# Tuning a minibinder against a bacterial ASCH domain

The surface this binder covers on its target, a bacterial ASCH domain-containing protein, includes a largely hydrophobic loop near the N-terminus, a short stretch of strand and neighboring helices rich in glutamate. The binder has 69 residues, arranged as four helices and a C-terminal tail.

Target sequence: MTGPHALKPFLLAFPGPLRDRLVAAVLSGEKVATTGLLAEYEIEDEELPEPGERWGLIDSDGREVAVVEVTEVRVLPLGEADLRLALDEGEGYLSVAQWREAHERFWHSEEMREALGDPDFLVDDETPVVVERFHVVRD

Starting binder: MSEFFRKIYDSGLFTPEYMRDLADRFGNRKLQEVAEKMEKNRGDRKKVEELFKEFLLLLIRKMPGPPFQ

Computed backbone of the complex, before any changes:
């Protein structure tokens, strides 16, 4: 159940230094994209977010510090990820290779494999990913 | 439970109140049920740890992008 005026949380990482860094990147406008696996939506039989949808950006203290609005949602093969996406992630990636290494390290992690229910899960260039683009809503 | 999840558990950042509030903000029945079960099983350390892991696995799927490095 959502409370009055509550938006669904936009959670970037677990609370701590990584979340603090990612939240700062969103607030500065450096982070305008994020990428996940289509399989995550499929396992929950969950619909993708839609352009215009709004979420509450949550800081490490659990407080909503901004509203983000989805501007674009694309499903594409992992092999089509490009430098613009890597830069727009706002995490300091300077190449697609760096972006890919970081994402694959997570996607092949014990935690993600268990979350997907597939202990041998592997991605390849044909694996569908969901790229969500967004901006901070300003008055 | 993985080493990463153990660190989160041991940090104390995910109090029962925080987990309940987070589940409610998502409006997600599975998260809400797990949080409720953790409260009901408060005296059973093994069960609480199993449920905490389940909560984090559900939460990972709600986080866009890598949640750790």

Every structure and outcome here is a computational prediction, untested by experiment. Each variant is built on the best design so far and compared with it. Target residues are always labelled as such; all others belong to the binder.

## F4K

Is the F4K variant expected to keep, gain or lose binding?

Result: It is likely to gain binding. In the first helix, F4 rests against target F14, whereas lysine only grazes target E111. Elsewhere, F68 gains contact with target F14 while losing target S109, and L13 meets target P15. A positive charge may suit the nearby glutamate, though the rearranged packing could matter as much. F4K is carried forward.

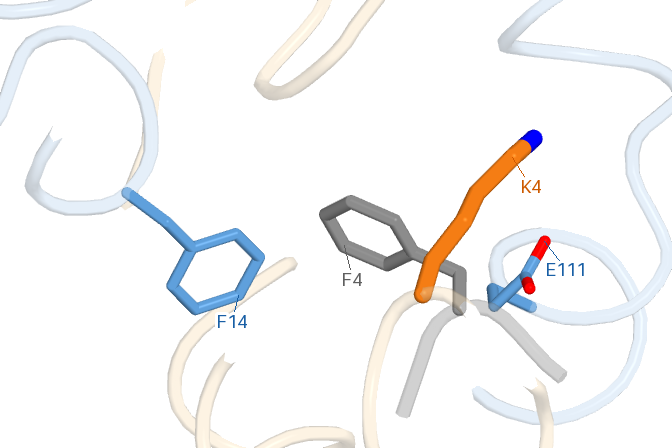
F4K beside target F14 and E111, with the old side chain gray, the new one orange and target residues blue. Each close-up shows one of several predicted models, with close polar atoms joined by dashes; the description keeps to bonds found in a majority of the models.

## Q69Y

What is the predicted impact of Q69Y on binding strength?

Result: Predicted binding strength decreases. The terminal glutamine lies against target L18; tyrosine gives this up and only brushes target R105. New tail contacts, from P64 to target T34 and from P67 to target A13, apparently fail to compensate. Q69 stays.

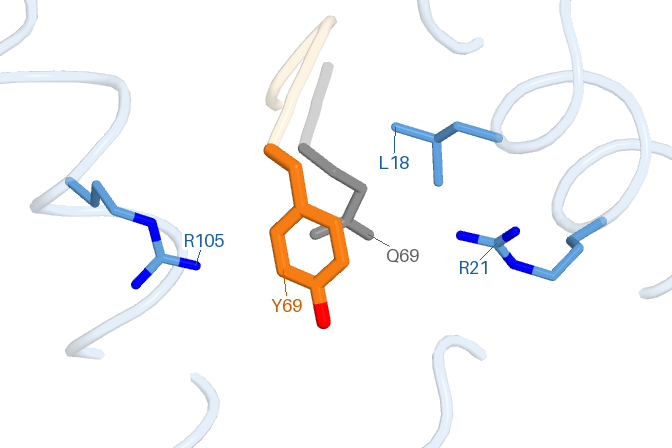
Q69Y with target L18, R21 and R105.

## P67A

Is the P67A variant predicted to bind less or more avidly than the best design so far?

Result: More avidly, in the prediction. Alanine preserves the tail's packing against target F14 and F106 and adds a backbone-to-backbone hydrogen bond with target F14. Proline has no amide hydrogen to donate, so replacing it plausibly enables that bond. Other contacts shift too, including a new salt bridge from R25 to target E64. P67A is kept.

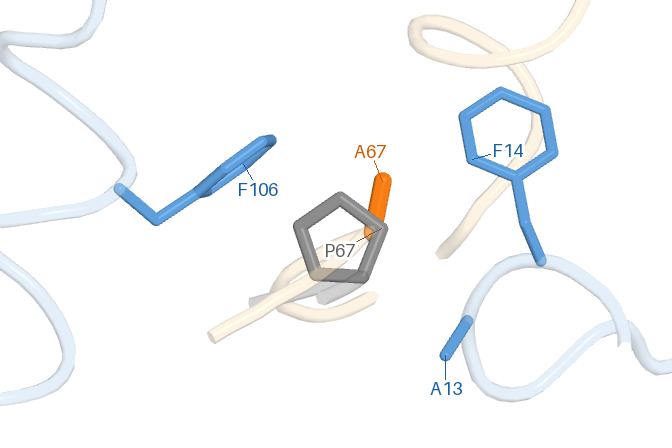
P67A with target A13, F14 and F106.

## P16I

How would P16I change the modelled interaction?

Result: It likely wouldn't change it. Neither proline nor isoleucine makes a lasting target contact from this spot in the second helix. P16 stays.

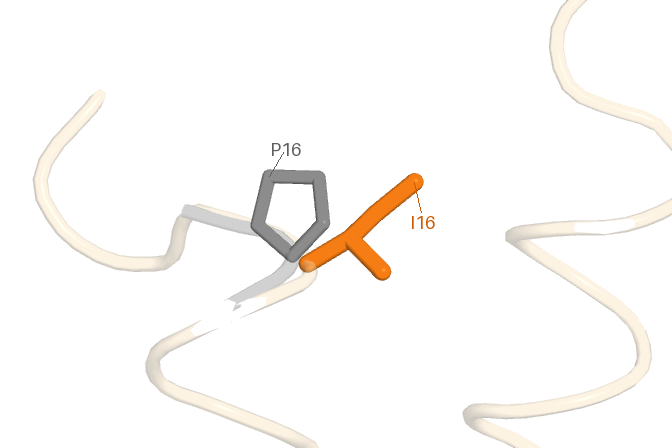
P16I, with no target residue near enough to draw.

## Y18W/N28T/K30E/L59K

Does Y18W/N28T/K30E/L59K reduce predicted binding?

Result: Yes, predicted binding falls sharply. Beforehand, Y18 touches target G62, N28 hydrogen-bonds to target E44, and K30 has no stable partner. L59, in the fourth helix, sits against target L11 and F14. A charge in that greasy patch is a plausible culprit, but the variant cannot be placed reliably and no substitution is isolated. It is discarded.

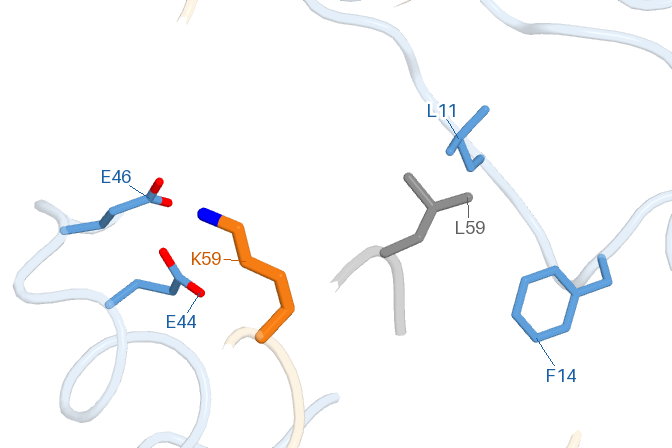
L59K laid onto the earlier design's pose, near target L11, F14, E44 and E46.

## D21N/L22V/L57Y/L59K

Should we expect D21N/L22V/L57Y/L59K to keep, gain or lose binding?

Result: It is likely to lose a great deal. In the best design so far, D21 skims target T2, L22 meets target P9, and L57 lies against target E114 and A115. No dependable binding arrangement emerges for the variant. The recurrence of L59K adds suspicion, although a smaller residue at 22 or a bulkier one at 57 could also disturb packing. None is kept.

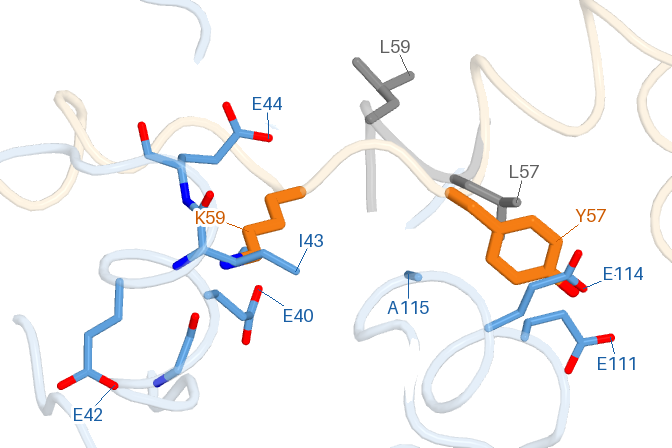
L57Y and L59K overlaid on the earlier design's pose, with target I43, E44, E114 and A115.

## R25S

What effect does R25S have on computed binding strength?

Result: Computed strength is essentially unaffected. Arginine reaches from the second helix to form a salt bridge with target E64 and a hydrogen bond to the backbone of target L7. Serine instead bonds to the backbone of target H5 and still touches target P9, while D21 picks up target P4. The exchanges seem to balance, and R25 stays.

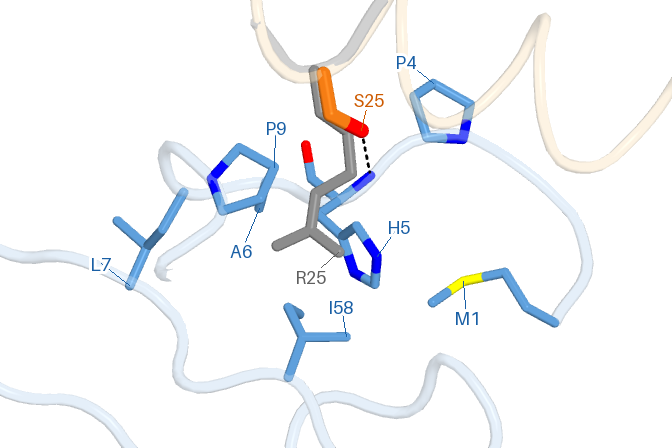
R25S with target P4, H5, L7 and P9.

## I8M/L59F/R61Q/K62G

Would I8M/L59F/R61Q/K62G be expected to bind less or more avidly?

Result: Far less avidly, by prediction. I8 and L59 normally contact target F14, while R61 pairs with target E44 and K62 with target E44 and E46. Removing both positive charges from the fourth helix rules out those salt bridges, which may explain the drop. With no trustworthy model of the complex, the hydrophobic substitutions remain suspects too. The variant is dropped.

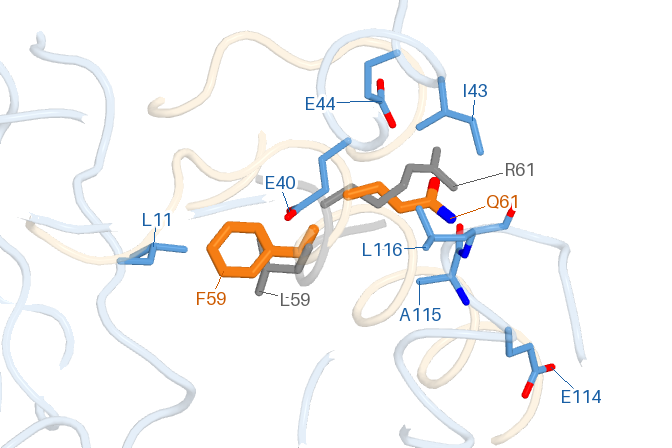
R61Q and L59F laid onto the earlier design's pose, with target L11, I43, E44 and A115.

## F14D

How would F14D alter the predicted interaction?

Result: It is predicted to weaken it. The binder's own F14, in the loop after the first helix, leans on target P15. Aspartate finds no steady partner, and L59 also loses target L11. A short, charged side chain is probably a poor match for proline's nonpolar ring. Phenylalanine stays.

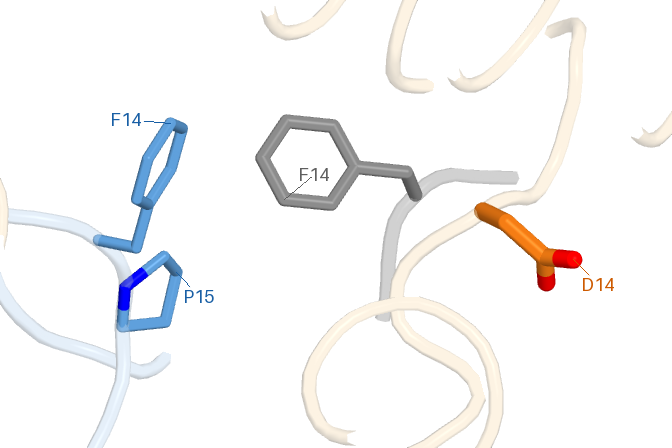
Binder substitution F14D beside target F14 and P15.

## K4Y/D24Q/P64Q/A67V

Is K4Y/D24Q/P64Q/A67V expected to reduce binding?

Result: Yes, expected binding drops. Y4 returns an aromatic ring to target F14, and F68 loses its contact there, reversing a shift seen with K4. V67 packs into the same area as alanine but lacks its backbone bond to target F14. Q24 lets go of target T2, while Q64 adds a backbone bond to target L11. Undoing the earlier gains is a reasonable, unproven explanation. The set is dropped.

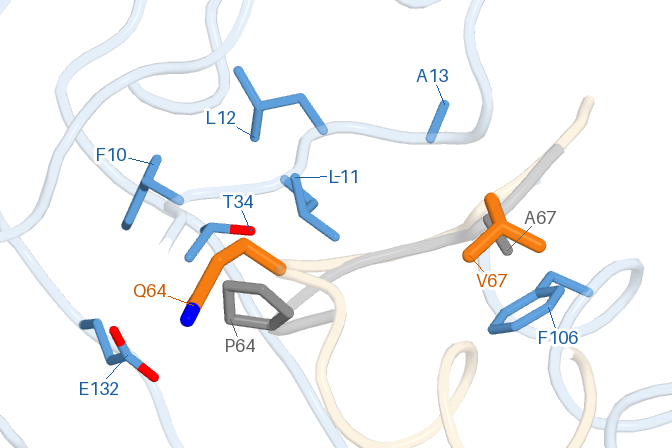
P64Q and A67V with target F10, L11, A13, T34 and F106.

## F26Y

Is F26Y likely to keep, gain or lose binding?

Result: It is expected to keep it. Either ring at this second-helix position covers target P9 and L11, so the added hydroxyl seems tolerable despite a lost contact with target K8. With no clear advantage to switching, F26 remains.

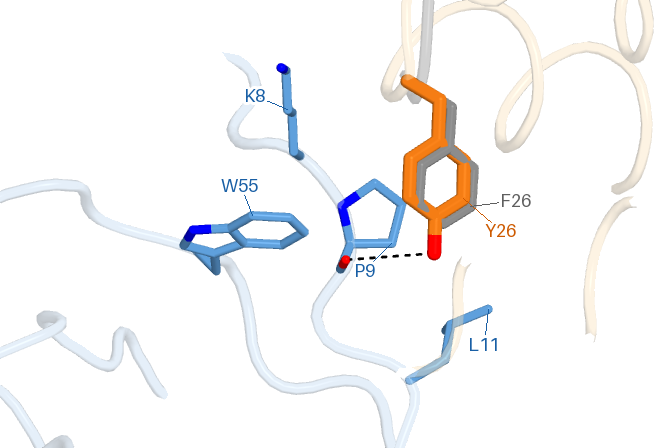
F26Y with target K8, P9, L11 and W55.

## L13P

What impact should L13P have on modelled binding strength?

Result: Modelled strength is about the same. Proline maintains this loop's contact with target P15 and also reaches target D61. P64 gains backbone bonds to target T35 and G36, while S2 loses its packing against target E111. The extra contacts bring no evident benefit, and L13 stays.

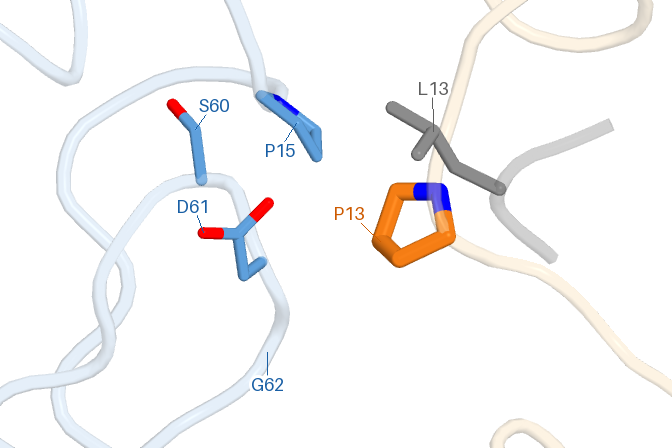
L13P with target P15, S60, D61 and G62.

## F26L/K53E/M63L/P64R

Does the prediction have F26L/K53E/M63L/P64R binding less or more avidly?

Result: About equally avidly, as predicted. K53E replaces a salt bridge to target E114 with a like-charge encounter. Meanwhile R64, in the tail, gains a salt bridge to target E132, packing against target W55 and a backbone bond to target L11. The two leucines preserve most of their predecessors' contacts. Gains may be offsetting losses, and the set is not adopted.

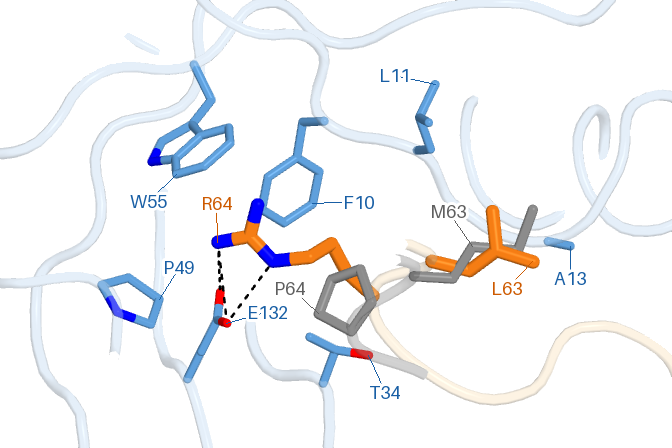
P64R and M63L with target F10, L11, A13, W55 and E132.

## R25Y/K62S/P66K/F68M

How would R25Y/K62S/P66K/F68M change the computed interaction?

Result: It is computed to weaken it severely. The substitutions remove the charges that pair R25 with target E64 and K62 with target E44 and E46. They also replace P66 and F68, which both nestle against target F106. Electrostatics and tail packing could both suffer, but the variant's placement is too uncertain to tell. It is discarded.

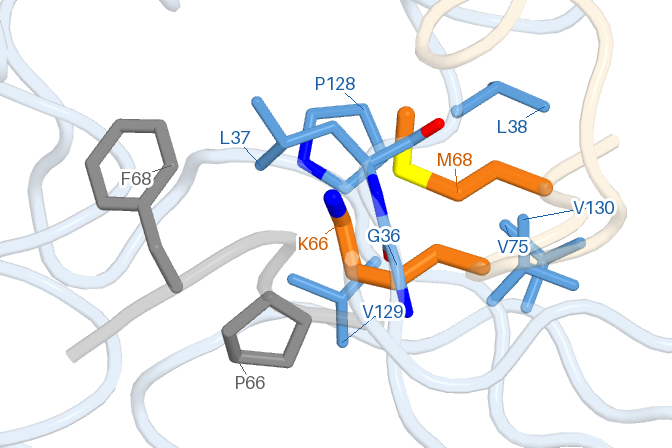
F68M and P66K superimposed on the earlier design's pose, with target G36, L37, L38 and V130.

## F14L/Y18Q/R29K/Q69D

Does F14L/Y18Q/R29K/Q69D reduce predicted binding?

Result: No, predicted binding increases. D69 keeps the tail's contact with target L18 and adds a salt bridge to target R21. L14 still meets target P15, Q18 still meets target G62, and position 29 remains without a regular partner. The new charge pair is the most obvious explanation, but P64 also gains a backbone bond to target G36, and no substitution is tested alone. All four are carried forward.

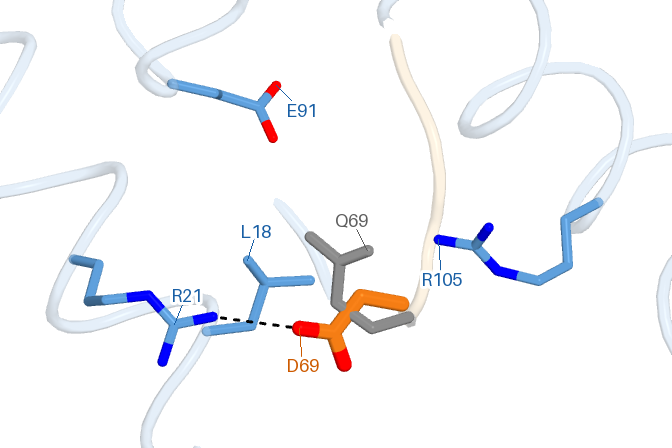
Q69D with target L18, R21, E91 and R105.

## R25A/F26I/R61P/A67E

Is R25A/F26I/R61P/A67E expected to keep, gain or lose binding?

Result: A large loss is expected. R61 ordinarily touches target I43, pairs with target E44 and bonds to the backbone of target A115. Proline cannot reproduce those polar contacts and may distort the helix. A67E brings charge to a site between target F14 and F106, while R25A and F26I alter the side chains covering target P9. No reliable complex is available to separate these possibilities, and none of the four is kept.

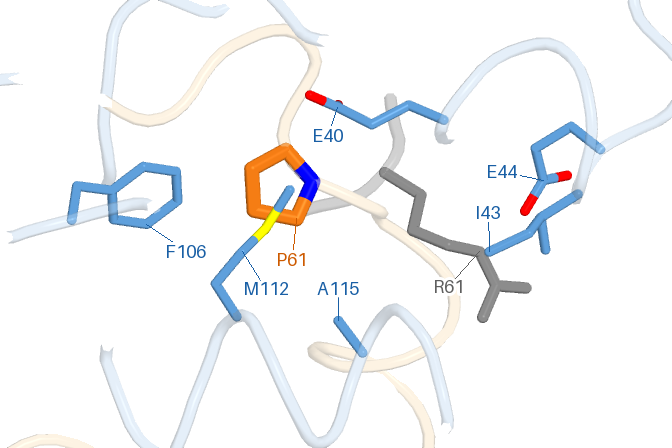
R61P laid onto the earlier design's pose, with target I43, E44 and A115.

## F68L

How does F68L affect predicted binding strength?

Result: Predicted strength is practically unaffected. Leucine retains contact with target F14, F106 and E111, losing only target S109. Hydrophobic bulk appears sufficient here without an aromatic ring. F68 stays.

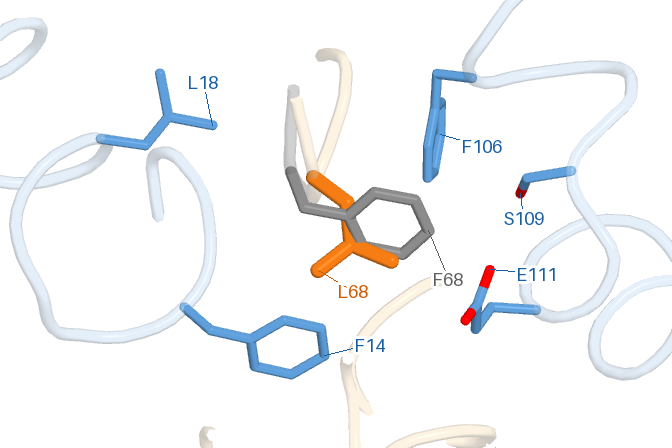
F68L with target F14, F106, S109 and E111.

## I8H/R61K/G65K/P66S

Is I8H/R61K/G65K/P66S modelled to bind less or more avidly?

Result: Less avidly, in the model. H8 still touches target F14, and K61 keeps arginine's polar contacts but loses target I43. In the tail, K65 reaches target W107, while S66 trades packing against target H103 and F106 for a hydrogen bond to target E91. The backbone bonds from P64 to target G36 and from A67 to target F14 disappear, suggesting a less well-seated tail. The variant is dropped.

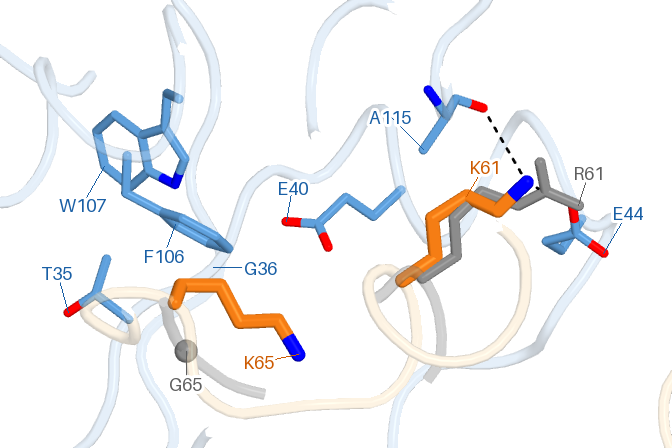
R61K and G65K with target G36, E44, W107 and A115.

## L13M

How would L13M change the predicted interaction?

Result: It likely wouldn't change it. Methionine keeps the contact with target P15 and extends to target G16, with no apparent payoff for the longer reach. L13 is retained.

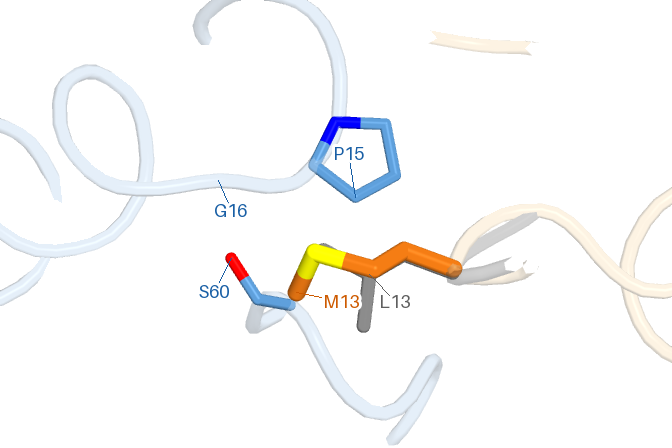
L13M with target P15, G16 and S60.

## The final design

The best design overall carries F4K/F14L/Y18Q/R29K/P67A/Q69D. It is predicted to bind far better than the start, with a confidently modelled interface.

Final binder: MSEKFRKIYDSGLLTPEQMRDLADRFGNKKLQEVAEKMEKNRGDRKKVEELFKEFLLLLIRKMPGPAFD

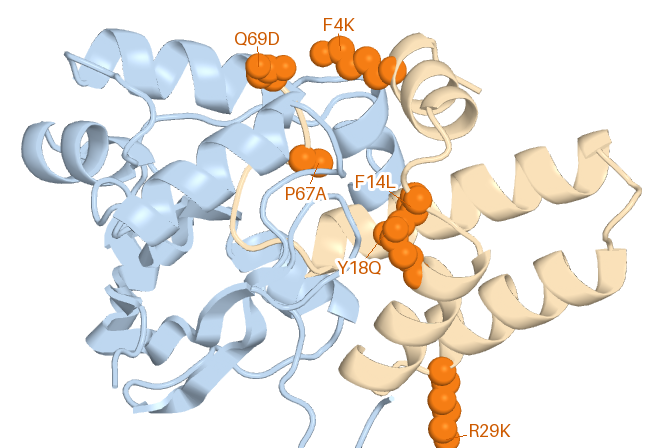
The final complex, with the target pale blue, the binder pale orange and side chains that differ from the start as orange spheres.

## What this target wants from a binder

The predictions favor nonpolar cover for the target's N-terminal loop. F5, I8, L56, L59, I60 and M63 gather around target F14, while L22 and F26 cover target P9 and L11. Beside target P15, binder position 14 accommodates phenylalanine or leucine, and position 13 accepts leucine, proline or methionine.

Around that core, they favor complementary charges: R61 and K62 facing target E44 and E46, lysine at position 4 near target E111, and probably aspartate at 69 beside target R21. The salt bridge from R25 appears more negotiable. The tail does best with alanine at 67 making its backbone bond to target F14, flanked by P66 and a hydrophobic residue at 68 against target F106.

The predictions argue against aspartate at binder position 14 and tyrosine at 69. They also suggest caution with L59, R61 and K62: every variant with a large predicted loss alters at least one of them, though always alongside other substitutions.